Engineer: The target is 4a-hydroxytetrahydrobiopterin dehydratase from Paenibacillus: MQFMEEELREQVSKLEGWKLEQDTLVRKYMFNEYMKGIAFVDEVAAISEAFEHHPHITVDYKTVFLRLSAAEEEGLTALDIRQAHEFNEAFEKNR

The starting binder is an antibody Fv: VH: QVQLVQSGAEVKKPGASVKVSCKAFGYTFTEHFIHWVRQAPGQGLEWVGWIFPLGGVTRYAQKFQGRVTMTRDTSISTAYMELSRLRSDDTAVYYCARMPESDNPKEKDYWGQGTMVTVSS VL: DIQMTQSPSSVSASVGDRVTIACQASQSIIDFLNWYQQRPGKAPQLLIYKASSLYSGVPSRFSGSGSGTDFTLTINSLQPEDFATYYCQQLLKGPRTFGGGTKLEIK

Modelled complex:
Amino acid sequence: MQFMEEELREQVSKLEGWKLEQDTLVRKYMFNEYMKGIAFVDEVAAISEAFEHHPHITVDYKTVFLRLSAAEEEGLTALDIRQAHEFNEAFEKNR
Amino acid sequence: QVQLVQSGAEVKKPGASVKVSCKAFGYTFTEHFIHWVRQAPGQGLEWVGWIFPLGGVTRYAQKFQGRVTMTRDTSISTAYMELSRLRSDDTAVYYCARMPESDNPKEKDYWGQGTMVTVSS
Amino acid sequence: DIQMTQSPSSVSASVGDRVTIACQASQSIIDFLNWYQQRPGKAPQLLIYKASSLYSGVPSRFSGSGSGTDFTLTINSLQPEDFATYYCQQLLKGPRTFGGGTKLEIK
Repeated sequence: MQFMEEELREQVSKLEGWKLEQDTLVRKYMFNEYMKGIAFVDEVAAISEAFEHHPHITVDYKTVFLRLSAAEEEGLTALDIRQAHEFNEAFEKNR
Repeated sequence: QVQLVQSGAEVKKPGASVKVSCKAFGYTFTEHFIHWVRQAPGQGLEWVGWIFPLGGVTRYAQKFQGRVTMTRDTSISTAYMELSRLRSDDTAVYYCARMPESDNPKEKDYWGQGTMVTVSS
Repeated sequence: DIQMTQSPSSVSASVGDRVTIACQASQSIIDFLNWYQQRPGKAPQLLIYKASSLYSGVPSRFSGSGSGTDFTLTINSLQPEDFATYYCQQLLKGPRTFGGGTKLEIK
């Protein structure tokens, strides 16, 4: 189910650290140790496989950037919001 | 075709631990969450946690944090739930289940037959 | 944790009746709500996903509605096999909590 723009902004405001850039959810995650960031990426990969939707992942030393784009024709959905919540949980587990 | 088969009933004393197994058949074990849900006699369903077998990622209900451990052995397509420091109010039927996590309902839920765990002195 | 409150806890009804069951979340869960049916002595089974989508093979007399915090399961023209317990479950975030259940009994 696609969001109206106002509803989408409200849901994103509840996602700690995530921002909306056009139809893409983006977050930066910072780690005190490089290997904790790698462990986080492993968990992100597992979650992405479960959701069958994969973010663009950039690892810049101790910083990991996630970009979760909308499916091709539909815009961001409630499932994307749910997936971003799971990524935040993965961060809390590995920070 | 899809089937989840659980280990048999257990009787335990308070303070002990129990480990329930859940063997998956008919699908790719590593590609789906396994949830654990319990139901005390005459009571409702209570979510315990999930494991995603690829990578072994887990999430637990806060109530069980520190007492529950969920693991899996992908070589035999089997998930496990271990609950420690058992109390009489842990007496319940424990289910493993494959629940839909997707917007697209091609997949139905599949539940194990349940494992009765009785905790009595 | 998101808490799910179901009402009523039980209802007594006759074959042919229309029954409505409510489920309320402690915070918005958008439409990430499933409904399950559990017959006595059996494991639960999925009825409705995403608040209002009828799972394949479920009779059309079942329907779900709502979004945000307030959700409803409706059973039109009750059949003998519908006497069971019904649970809602949130799937937005954190623990996948269930409501307390609604037991539907034959009158």

Where do they meet?

Analyst: On a mostly helical surface. The heavy chain (HC) covers the target's Glu43, Ala46, Glu49 and Ala50, while the light chain (LC) meets Gln11, Ala78, Leu79, Arg82, His85 and Glu86. Binder residues carry HC or LC, unprefixed residues are the target's, and numbering is sequential along each chain. However plausible, all the structures and binding effects here are computed, not measured.

Engineer: What does LC Phe32→Tyr do in CDR-L1?

Analyst: The modelled interaction gets much weaker. LC Phe32 rests against Ala78, Leu79 and Arg82, and the tyrosine design has no reliable pose. The added hydroxyl may be hard to accommodate on this largely nonpolar patch.

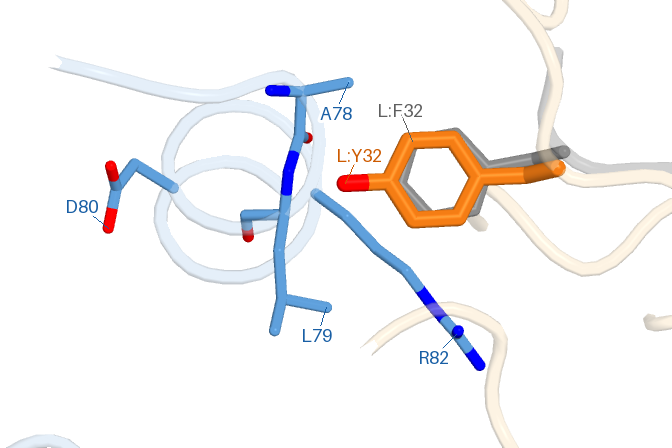
LC Phe32→Tyr overlaid on the earlier pose near Ala78, Leu79 and Arg82, with the old side chain gray, the new one orange and target residues blue. These views use one predicted model apiece and draw its polar contacts as dashes; the discussion ignores those that don't recur across predictions.

Engineer: And LC Ser28→Gln, in the same loop?

Analyst: That design is a poorer predicted binder. The serine only grazes Gln11, and the glutamine cannot be placed with confidence, so the contacts leave the loss unexplained.

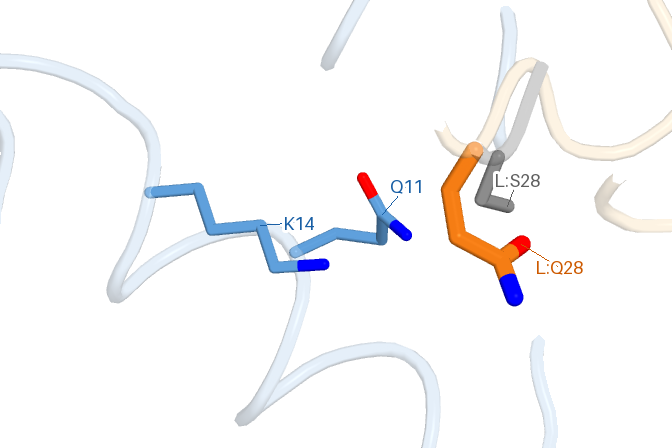
LC Ser28→Gln beside Gln11 and Lys14.

Engineer: What about HC Glu31→Gly in CDR-H1 with HC Phe52→Leu in CDR-H2?

Analyst: The modelled interface improves greatly, and this becomes the working design. The glutamate has no stable contact, whereas the glycine brushes Ala50. Leucine keeps the phenylalanine's packing against Ala46 and Ala50, and HC Leu54 now reaches Ala46 too. A smaller side chain may fit this helix better, and shedding a negative charge may suit its acidic surroundings, but neither substitution can be credited alone.

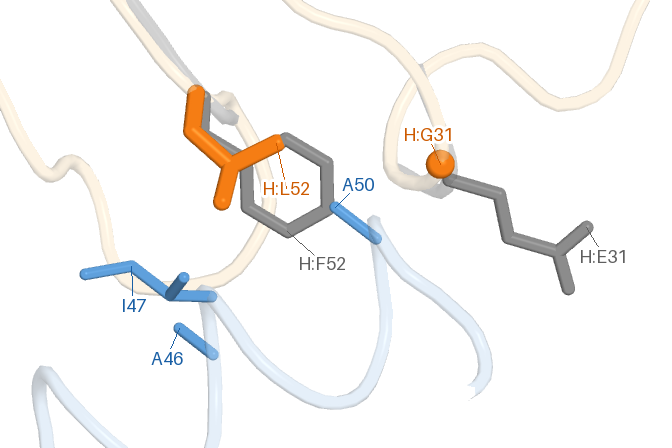
HC Phe52→Leu and HC Glu31→Gly with Ala46, Ile47 and Ala50.

Engineer: How does HC Phe33→Asp fare in CDR-H1?

Analyst: It gives a far poorer predicted binder. The ring lies against Ala50 and Phe51, and with aspartate no dependable pose emerges. A short, charged group is probably ill suited to covering those hydrophobic residues.

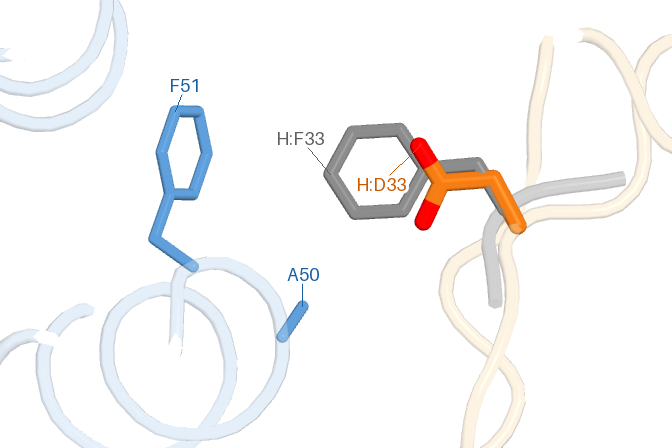
HC Phe33→Asp overlaid on the earlier pose beside Ala50 and Phe51.

Engineer: What happens with LC Arg96→Tyr in CDR-L3?

Analyst: The modelled interaction gets stronger, and the tyrosine joins the working design. The arginine forms a salt bridge with Glu86 but sits near the equally positive Arg82. Tyrosine hydrogen-bonds to both and packs against Arg82, so relief of repulsion is a likely contributor. HC Trp50 and HC Arg59 also gain hydrogen bonds to Glu86, although some contacts elsewhere with Arg82 and Glu89 go.

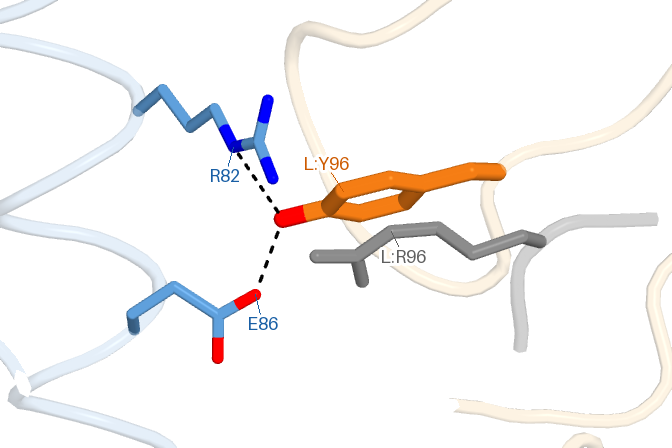
LC Arg96→Tyr with Arg82 and Glu86.

Engineer: Suppose HC Trp50→Leu, in CDR-H2, comes with LC Tyr96→His.

Analyst: Then the modelled interface deteriorates. The tryptophan packs against Glu86 and hydrogen-bonds to it, while leucine makes no lasting contact. Histidine only skims Glu86 and gives up the tyrosine's hold on Arg82. Both smaller side chains seem to fall short, though their effects cannot be separated.

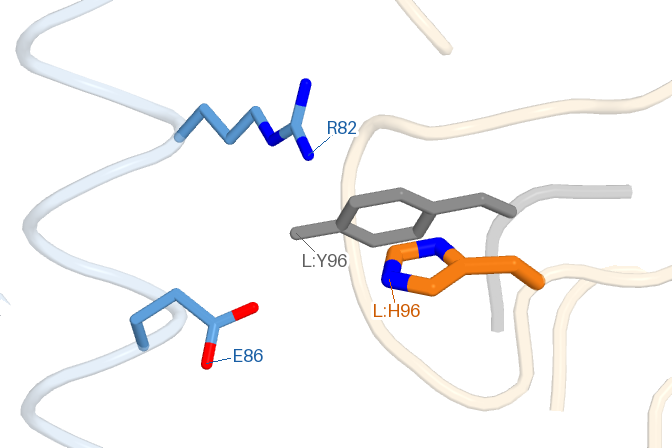
LC Tyr96→His with Arg82 and Glu86.

Engineer: And LC Leu92→Asp in CDR-L3?

Analyst: The modelled interaction becomes much weaker. In the working design this leucine sits against Ala78 and Ile81. The aspartate design has no trustworthy pose, plausibly because burying a carboxylate on that nonpolar surface is costly.

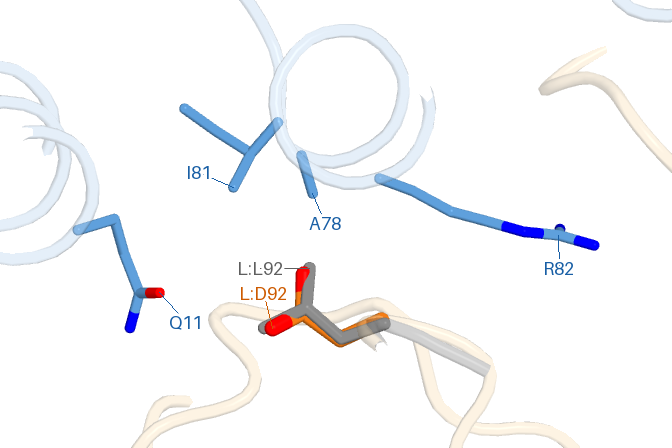
LC Leu92→Asp near Ala78, Ile81 and Arg82.

Engineer: What does HC Val57→Met do in CDR-H2?

Analyst: It makes a poorer predicted binder. Methionine keeps the valine's contact with Glu43 and adds Ile47, but HC Trp50 loses its hydrogen bond to Glu86, and HC Arg59 its bond to that residue's backbone. The longer side chain may gain its packing by disturbing its neighbours.

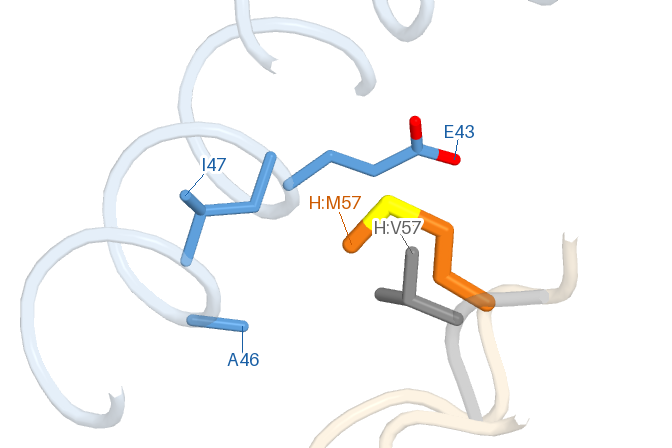
HC Val57→Met beside Glu43, Ala46 and Ile47.

Engineer: How about HC Arg59→Tyr in CDR-H2 with LC Ile30→Phe in CDR-L1?

Analyst: The modelled interface deteriorates sharply. Tyrosine still touches Glu89 but lacks the arginine's salt bridges to Glu43 and Glu86. Phenylalanine keeps the isoleucine's contacts with Gln11, Ala78 and Ile81 and adds Phe3 and Glu7. Elsewhere, HC Glu101 loses its salt bridge to Arg82. Lost charge pairing may outweigh the extra packing, but either substitution could be responsible.

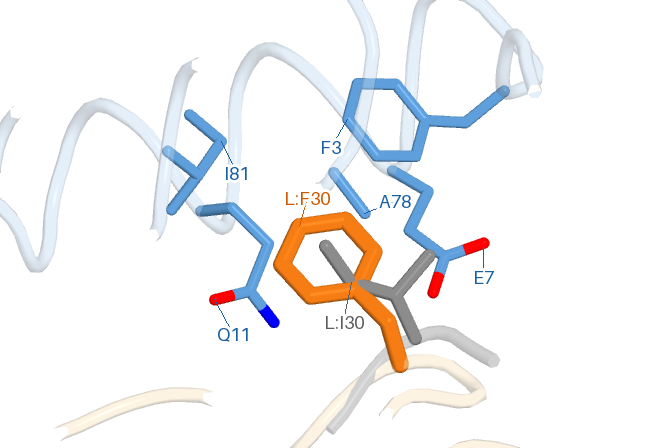
LC Ile30→Phe among Phe3, Glu7, Gln11, Ala78 and Ile81.

Engineer: And HC Ser102→Tyr in CDR-H3 with LC Ile30→Glu?

Analyst: This is a much poorer predicted binder, with no reliable pose. The serine only brushes Leu79, whereas the isoleucine covers Gln11, Ala78 and Ile81. A charge on that partly hydrophobic patch is one possible cause, and the tyrosine's bulk another.

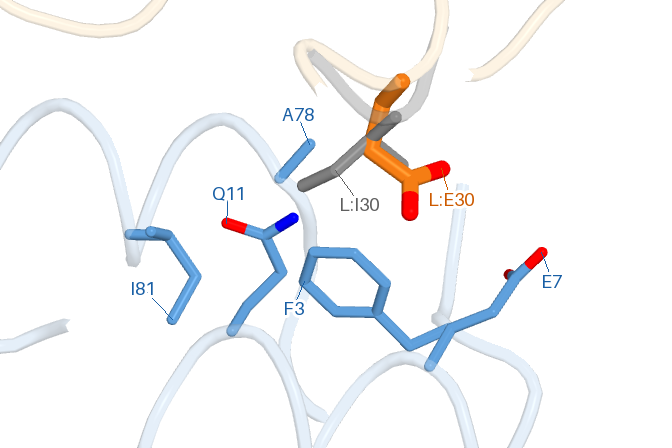
LC Ile30→Glu near Gln11, Ala78 and Ile81.

Engineer: What comes of HC Arg59→Lys with HC Ser102→Thr?

Analyst: The modelled interaction gets weaker. Lysine pairs with Glu89 in place of Glu43 and Glu86, while threonine picks up packing against Phe51 and Glu52. Arginine's broad guanidinium group may span the acids in a way lysine cannot, although this pair of substitutions does not isolate that effect.

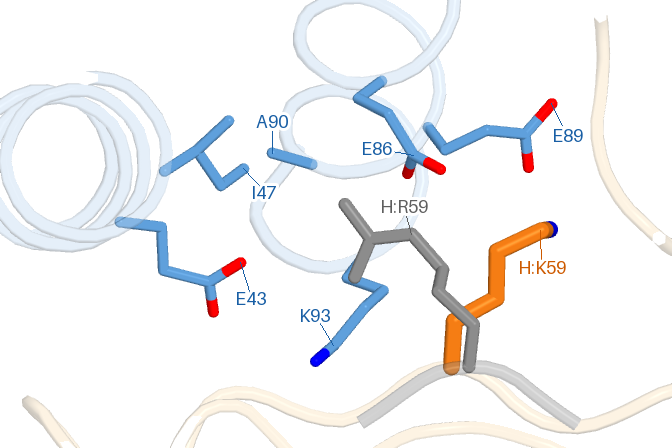
HC Arg59→Lys with Glu43, Glu86, Glu89 and Lys93.

Engineer: What about HC Val57→Lys with LC Ser28→Asp?

Analyst: The modelled interface deteriorates greatly, and the pose shifts. In the working design the valine lies against Glu43, and the serine hydrogen-bonds to Glu7 and Gln11. Neither replacement holds a steady contact, and HC Trp50 comes away from Glu86. Repulsion between the aspartate and Glu7 could contribute, as could the lysine's length.

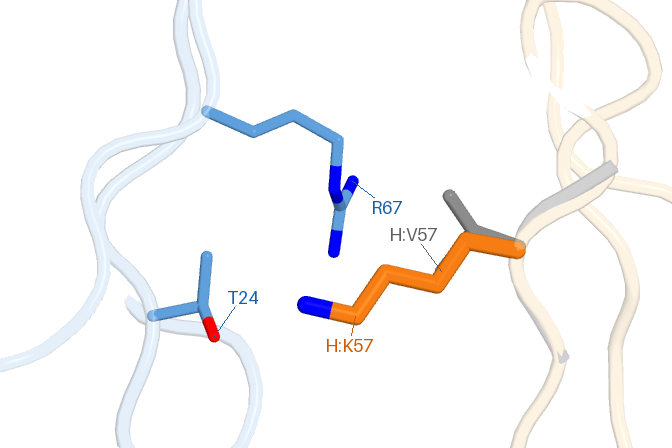
HC Val57→Lys with Thr24 and Arg67, the earlier binder overlaid on the new pose.

Engineer: And HC Leu54→Ile in CDR-H2 with LC Leu91→Ile in CDR-L3?

Analyst: Together they give a poorer predicted binder. HC Ile54 keeps the packing against Ala46 and Glu49, and LC Ile91 turns a faint contact with Arg82 into a backbone hydrogen bond. HC Trp50 loses its bond to Glu86, and LC Leu92 trades Ala78 for Arg82, but these small shifts do not clearly explain the result.

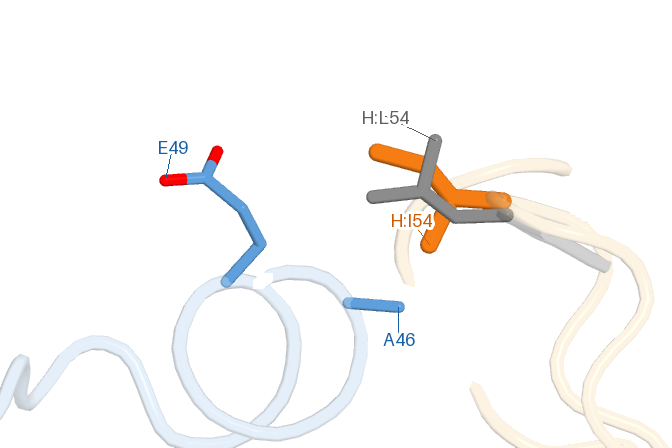
HC Leu54→Ile beside Ala46 and Glu49.

Engineer: What do HC Pro100→Ile and HC Asp103→Arg do in CDR-H3?

Analyst: The modelled interaction gets stronger, and both enter the working design. The aspartate sits near Glu72, a like charge. Arginine instead forms a salt bridge with Asp80, hydrogen-bonds to Gln83 and the Phe51 backbone, and lies along His53, Ala71 and Leu79. That suggests the arginine drives the gain. Neither residue at HC position 100 makes a stable contact, but replacing proline could help by reshaping the loop.

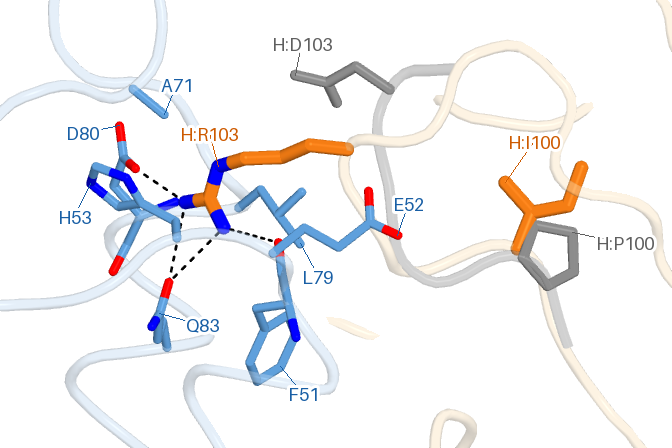
HC Asp103→Arg and HC Pro100→Ile near Phe51, His53, Leu79, Asp80 and Gln83, the earlier binder overlaid on the new pose.

Engineer: How does HC Phe33→Leu fare with LC Lys93→Val in CDR-L3?

Analyst: The modelled interaction is about the same, so the working design stays. Leucine touches Ala50 and Phe51 more lightly than the ring does, and valine meets His85 as the lysine does. HC Glu101 gains contact with Phe51, while HC Arg103 loses its hydrogen bonds to Phe51 and Gln83. Set beside the aspartate design, this suggests that HC position 33 needs hydrophobicity more than a ring.

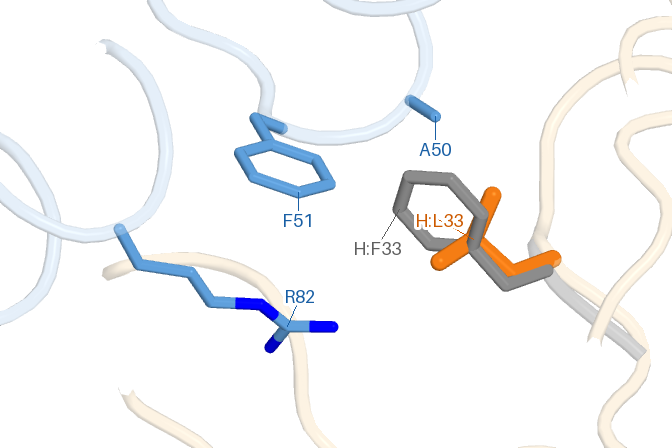
HC Phe33→Leu with Ala50, Phe51 and Arg82.

Engineer: And LC Tyr96→Phe?

Analyst: It is a comparable predicted binder, and the tyrosine is retained. Phenylalanine still packs against Arg82, but the hydrogen bonds to Arg82 and Glu86 vanish, as does the one from HC Trp50. Those bonds therefore seem dispensable, and tyrosine's advantage over arginine probably comes from placing an uncharged ring beside Arg82.

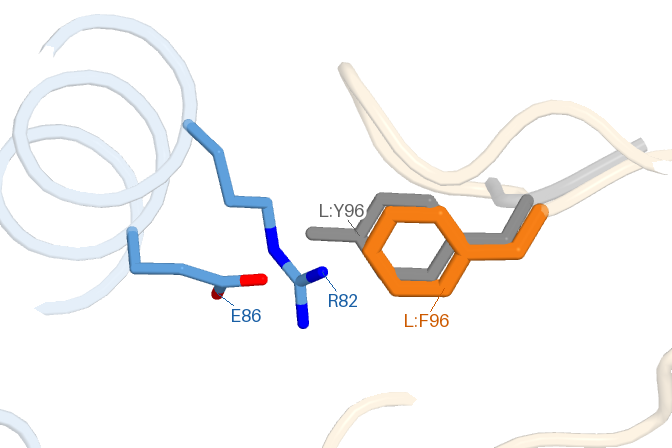
LC Tyr96→Phe with Arg82 and Glu86.

Engineer: What about HC Arg103→Tyr with HC Asn104→Tyr in CDR-H3?

Analyst: The modelled interface deteriorates. Neither tyrosine settles on the target, so the arginine's network around Asp80 disappears, along with the asparagine's light touch on Glu52. The arginine is probably the greater loss, though the two change together.

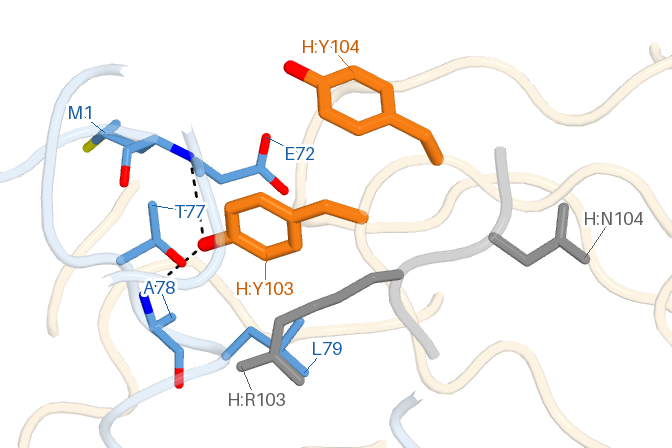
HC Arg103→Tyr and HC Asn104→Tyr near Met1, Glu72 and Leu79, the earlier binder overlaid on the new pose.

Engineer: Which design ranks highest overall?

Analyst: The one carrying HC Glu31→Gly, HC Phe52→Leu, HC Pro100→Ile, HC Asp103→Arg and LC Arg96→Tyr. It is a far better predicted binder than the start, with a confidently modelled interface.

Its sequence is: VH: QVQLVQSGAEVKKPGASVKVSCKAFGYTFTGHFIHWVRQAPGQGLEWVGWILPLGGVTRYAQKFQGRVTMTRDTSISTAYMELSRLRSDDTAVYYCARMIESRNPKEKDYWGQGTMVTVSS VL: DIQMTQSPSSVSASVGDRVTIACQASQSIIDFLNWYQQRPGKAPQLLIYKASSLYSGVPSRFSGSGSGTDFTLTINSLQPEDFATYYCQQLLKGPYTFGGGTKLEIK

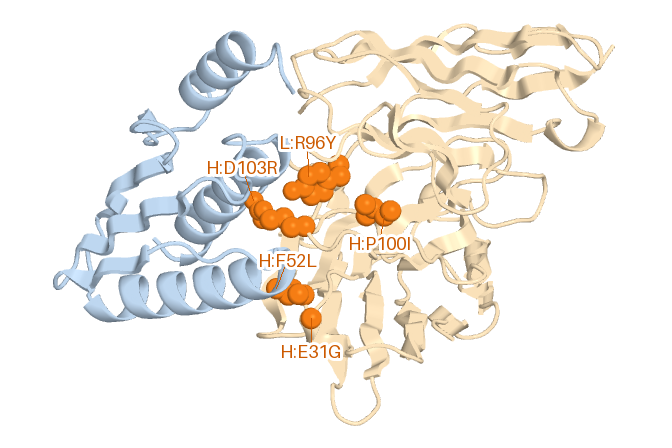
The whole final complex, with the target pale blue, the binder pale orange and side chains that differ from the start as orange spheres.

Engineer: So what does this target want from a binder?

Analyst: The predictions favor nonpolar cover on two patches: HC Phe33, HC Leu52 and HC Leu54 over Ala46, Ala50 and Phe51, and LC Ile30, LC Phe32 and LC Leu92 over Ala78, Leu79 and Ile81. Around these they favor matched charges, with HC Arg59 between Glu43 and Glu86, HC Arg103 at Asp80 and HC Glu101 at Arg82. They also prefer tyrosine or phenylalanine at LC position 96, HC Trp50 against Glu86, and the compact HC Val57 and LC Ser28, although several of these preferences rest on paired substitutions or on contacts alone.

They disfavor acids on the hydrophobic patches, a hydroxyl on LC Phe32, a positive charge beside Arg82, and longer side chains at HC position 57 or LC position 28.